Student: The target is uroporphyrin-III C-methyltransferase from Burkholderiales, with this sequence: MPHAKRKSLKIFVKRAYEDATPEDGYRVLVDRLWPRGRSKEILALGQWARDLAPSAALRKWFGHTPTRWEAFQRRYRLELDAQEQQQRMRSLLADAKGQPITLVYGAKDEEHNQAIVLRDVLSHLSEE

The starting design is a 76-residue minibinder: GAEEAFRLDVESVILYVADALKAVNGNPDLEDLEYLVSEYRENYGEDARRVVEAAAEKADPETAELLRRVLVVMDQ

Where do the two meet?

Tutor: Nothing here comes from an assay; all structures and effects on binding are a model's predictions. The site centres on a target loop, R32 to S39, which offers hydrophobic L33 and W34 and exposed backbone. Around it lie the target's W48 and positively charged K40, R50, R59 and K60. The binder docks mainly through helices 1 and 2. Each variant is made from the running best and compared with it, beginning with the starting design.

Student: Which direction does predicted binding move with Y35L?

Tutor: Downward. On binder helix 2, Y35 rests against the target's K60 and hydrogen-bonds to its backbone. Leucine still touches K60 but cannot make that bond, and the binder's E4 also stops packing against the target's K40. A broad ring probably covers this spot better than a branched chain. Y35 stays.

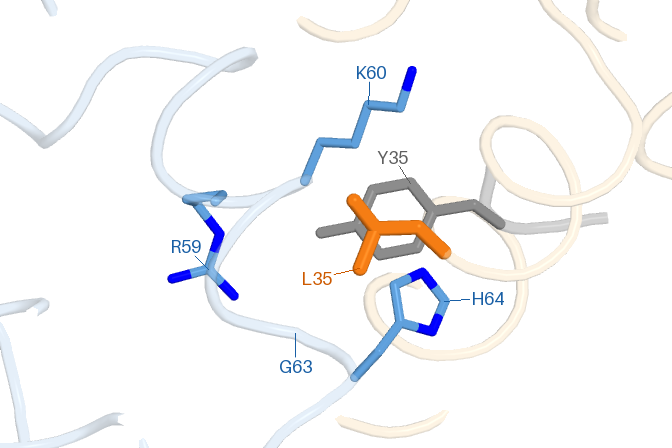
Y35L beside target R59, K60 and H64, with the old side chain gray, the new one orange and target residues blue. Only one of the repeated predictions is pictured each time, with dashes for its possible hydrogen bonds; the text follows the consensus of the predictions, so the two can differ.

Student: Is S38D expected to let the binder engage the target more strongly?

Tutor: No, less strongly. The binder's S38, on helix 2, has no consistent partner on the target, and with aspartate the model cannot place the binder reliably. The contacts don't explain why. Serine is retained.

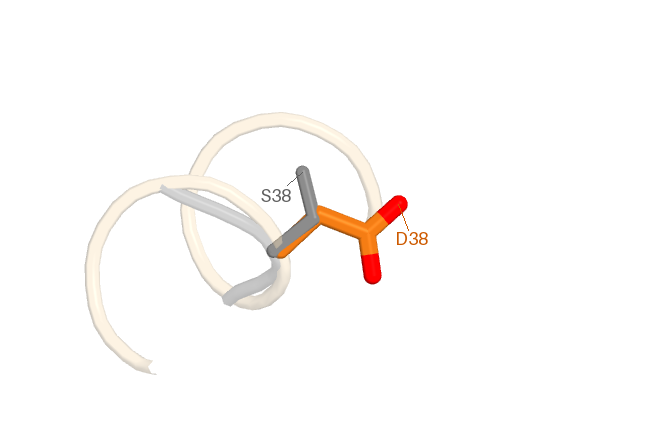
S38D, with the variant laid onto the earlier design's pose and no target residue near enough to draw.

Student: Which direction does the computed affinity for the target move with Y16F?

Tutor: Upward, by a lot. On binder helix 1, Y16 lies against the target's R32 and L33. Phenylalanine keeps both and adds the target's R59, although the binder's Y35 loses its hydrogen bond to the target's K60. The change removes only a hydroxyl, so the likely reading is that this spot prefers a plain nonpolar ring: burying a polar group without a partner is costly. This variant becomes the running best.

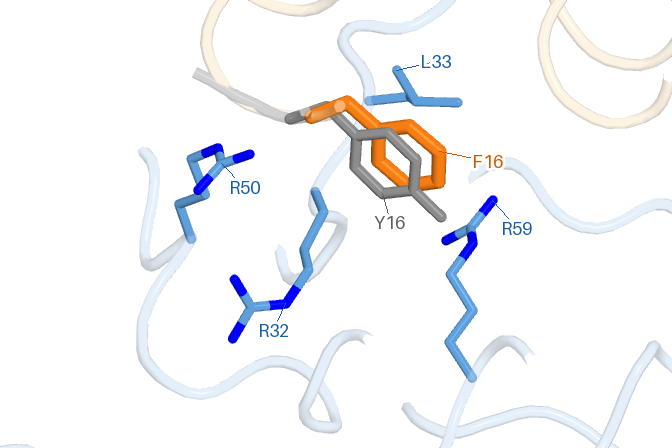
Y16F among target R32, L33, R50 and R59.

Student: Weaker or stronger in the predictions: the binder with D47E?

Tutor: Neither. On binder helix 3, D47 forms a salt bridge with the target's R36, while the longer glutamate finds no lasting contact. A backbone hydrogen bond to R36 also passes from the binder's Y44 to its N43. That particular salt bridge seems dispensable, but with nothing gained, D47 stays.

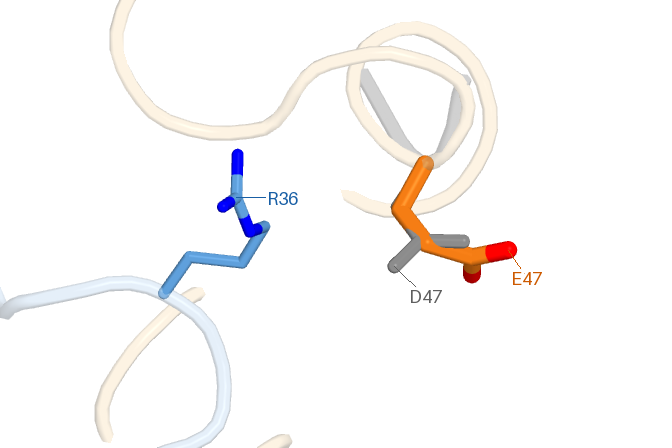
D47E with target R36.

Student: Which way does modelled binding move with S12Y?

Tutor: Sharply downward. The binder's S12, on helix 1, nestles among the target's L33, W34 and W48 and hydrogen-bonds to the W34 backbone. With tyrosine, no dependable docking emerges. Presumably the ring is too large for a space where serine's short reach puts a hydroxyl right at the backbone. The change is dropped.

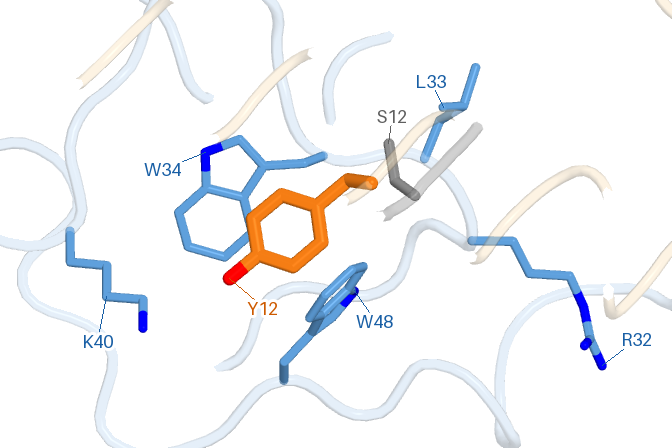
S12Y with target L33, W34 and W48.

Student: Will E39Y let the binder engage the target more strongly, according to the model?

Tutor: No, much less strongly. On binder helix 2, E39 makes a salt bridge with the target's R59. Tyrosine replaces that negative charge with bulk, and the binder's placement becomes uncertain. Either the lost charge or the added size could be responsible. E39 stays.

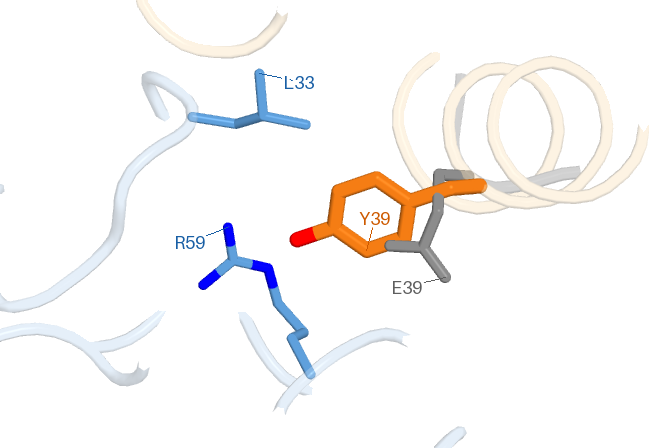
E39Y with target L33 and R59.

Student: Which direction does predicted affinity move with V13F?

Tutor: Far downward. Binder position 13, on helix 1, only grazes the target's L33 with either side chain. The losses appear nearby: the binder's A5, S12 and F16 lose contact with the target's R38, W48 and R32, respectively. The larger ring may disturb how helix 1 sits while adding nothing itself. Valine is kept.

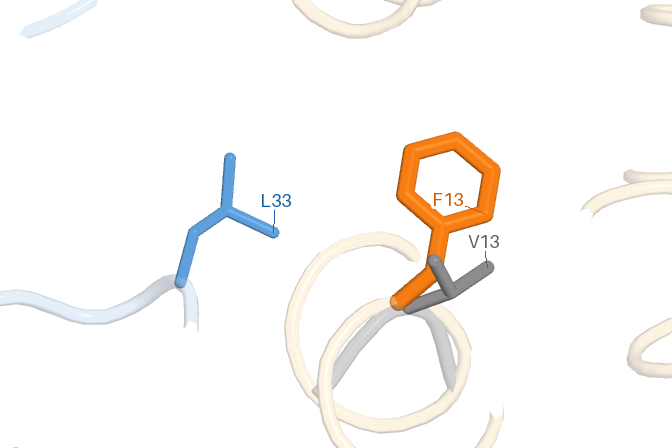
V13F with target L33.

Student: Is the binder with L15Q predicted to be weaker or stronger?

Tutor: Much weaker. On binder helix 1, L15 leans on the target's R50; arginine has a hydrocarbon stretch below its charged tip that can suit a nonpolar neighbour. Polar glutamine holds no steady contact there. The binder's A5 also parts from the target's R38, and its F16 from the target's R59, suggesting that leucine helps seat the helix. L15 stays.

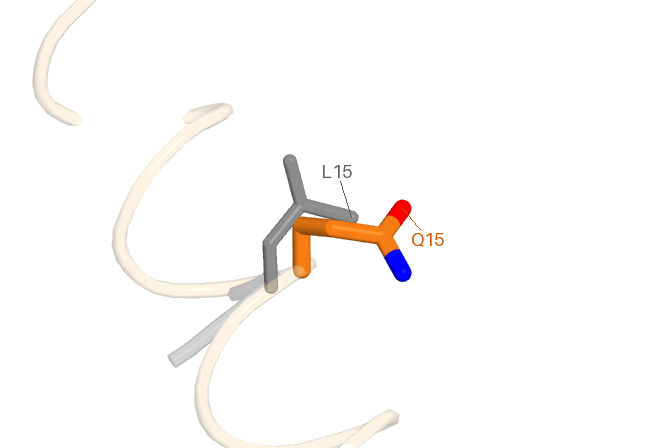
L15Q, with the earlier binder laid onto the variant's pose and no target residue near enough to draw.

Student: Which direction does computed binding move with G45W?

Tutor: Steeply downward. The binder's G45 sits in the loop between helices 2 and 3, just brushing the target's R36. The tryptophan variant has no trustworthy docked arrangement. Glycine allows backbone angles that other residues resist, so tryptophan may distort the turn or simply crowd it. Glycine remains.

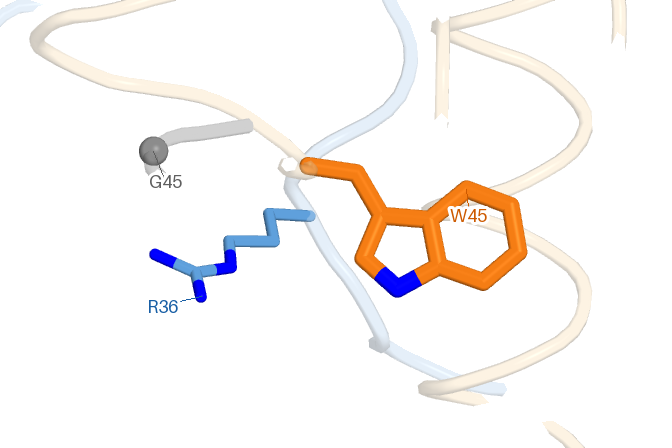
G45W near target R36, with the variant laid onto the earlier design's pose.

Student: Should we expect N43D to let the binder engage the target more strongly?

Tutor: No, the prediction is far less strongly. On binder helix 2, N43 touches the target's L33 and hydrogen-bonds to the backbone of its W34. With aspartate, the model cannot settle on a placement. The two side chains are nearly the same size, which points to chemistry: aspartate lacks the amide's hydrogen-bond donor and brings a charge next to a hydrophobic residue. N43 is kept.

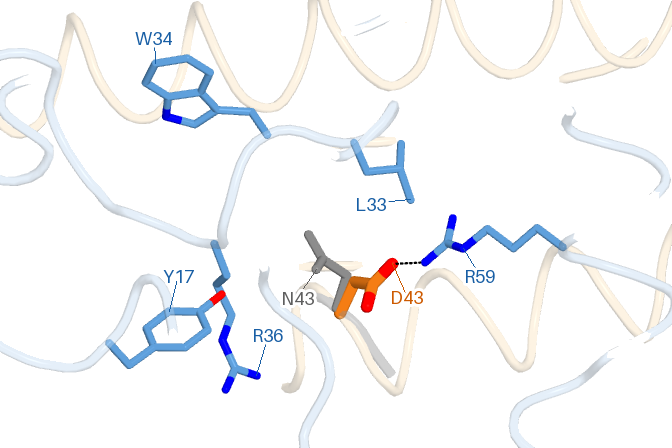
N43D with target L33, W34, R36 and R59.

Student: Which way does the modelled affinity go with L15S?

Tutor: Downward, by a wide margin. Serine is small and polar, and probably cannot replace the packing of the binder's L15 against the target's R50. The resulting complex is too uncertain to read new contacts from. The running best is unchanged.

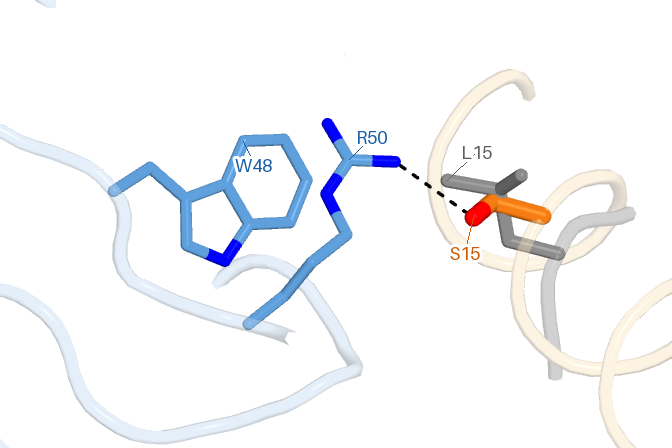
L15S with target W48 and R50.

Student: Weaker or stronger, as computed: the binder with L15V?

Tutor: Far weaker, and again without a reliable placement. Valine is nonpolar, but it is shorter than leucine and less comfortable in a helix. Together with glutamine and serine, it suggests that binder position 15 needs both reach and hydrophobicity to lie against the target's R50. Leucine stays.

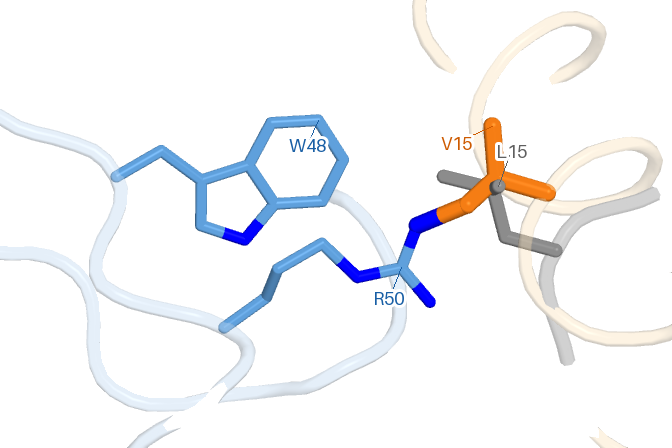
L15V with target W48 and R50.

Student: Which direction does predicted binding move with Y35E?

Tutor: A long way downward. The binder's Y35 rests on the target's K60, whereas glutamate forms no salt bridge with that lysine and only skims the target's A56. The whole binder shifts. Its L8 trades the target's W34 for G37, and its A5 leaves the target's G37 and R38. Its D9 now pairs with the target's R36, and its F16 meets the target's W48, but these gains evidently don't make up for the losses. The change is set aside.

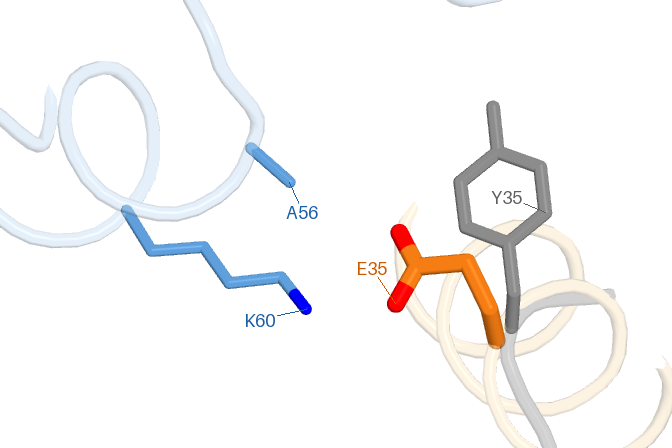
Y35E with target A56 and K60, the earlier binder laid onto the variant's pose.

Student: In the model, will Y35F let the binder engage the target more strongly?

Tutor: Yes, more strongly. The binder's F35 lies against both R59 and K60 of the target, where tyrosine holds only K60. The binder's D19, A23 and E31 gain packing against the target's R32, A57 and K60, respectively, while its F16 lets go of R59. Tyrosine's hydrogen bond is already absent after Y16F, so the hydroxyl may have little left to offer. Given leucine and glutamate here, the aromatic ring appears to be what counts. The running best now carries Y16F and Y35F.

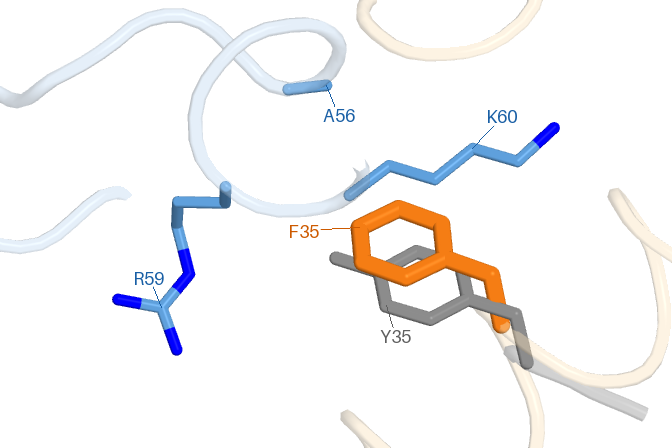
Y35F with target A56, R59 and K60.

Student: Which direction does the expected affinity move with D9A?

Tutor: Upward. On binder helix 1, D9 hydrogen-bonds to the backbone of the target's G37. Alanine gives that up and only lightly touches the target's W34, but the binder's Y44 gains packing against W34. Perhaps the bond doesn't repay the cost of stripping water from a charged group, and alanine also favors a helix. D9A joins the running best.

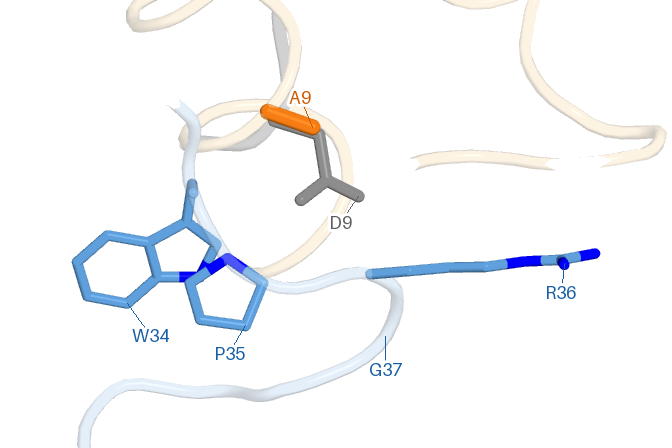
D9A with target W34, P35, R36 and G37.

Student: Does the binder with S12V come out weaker or stronger in the predictions?

Tutor: Much weaker, with no convincing docked position. Valine lacks the hydroxyl that the binder's S12 offers to the backbone of the target's W34, and it adds a branch. Since a modest enlargement fares badly just as tyrosine does, this spot probably needs small size, the hydrogen bond, or both. S12 stays.

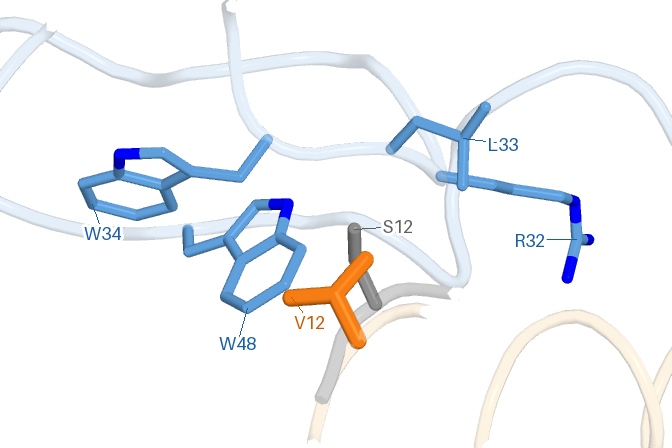
S12V with target R32, L33, W34 and W48.

Student: Which way does computed binding move with L8V?

Tutor: Nowhere; it stays about flat. On binder helix 1, L8 contacts the target's W34 and K40. Valine keeps W34 and exchanges K40 for W48, while the binder's F35 picks up the target's A56. Either nonpolar side chain seems to serve, and L8 is retained.

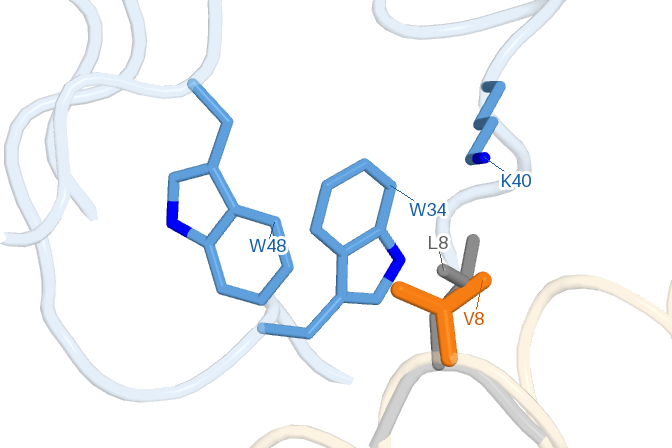
L8V with target W34, K40 and W48.

Student: Which design is best overall?

Tutor: The one carrying D9A, Y16F and Y35F, which is predicted to bind far better than the start: GAEEAFRLAVESVILFVADALKAVNGNPDLEDLEFLVSEYRENYGEDARRVVEAAAEKADPETAELLRRVLVVMDQ

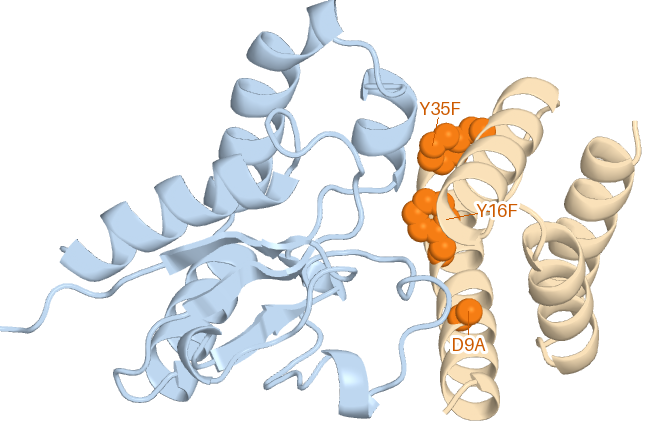
The whole final complex, with the target pale blue, the binder pale orange and the side chains that differ from the start as orange spheres.

Student: So what does this target want from a binder?

Tutor: The predictions favor a close fit around the target's L33 and W34, with hydrogen bonds to the W34 backbone. In the final design those come from the binder's small S12, its neutral amide N43 and its Y44, while its Y40 rests on L33. They favor phenylalanine over tyrosine at binder positions 16 and 35, leucine at 15 against the target's R50, and alanine over aspartate at 9. Binder position 8 accepts leucine or valine.

Around that core, binder acids meet target bases: D19 with R32 and R50, D32 with K60, E39 with R59, and E46 and D47 with R36. Of these, E39 looks worth preserving, while the D47 bridge appears optional.

Yet a positively charged site doesn't welcome acid everywhere. The predictions disfavor new negative charges at binder positions 35, 38 and 43, large rings at 12, 13, 39 and 45, even valine at 12, and shorter or polar side chains at 15.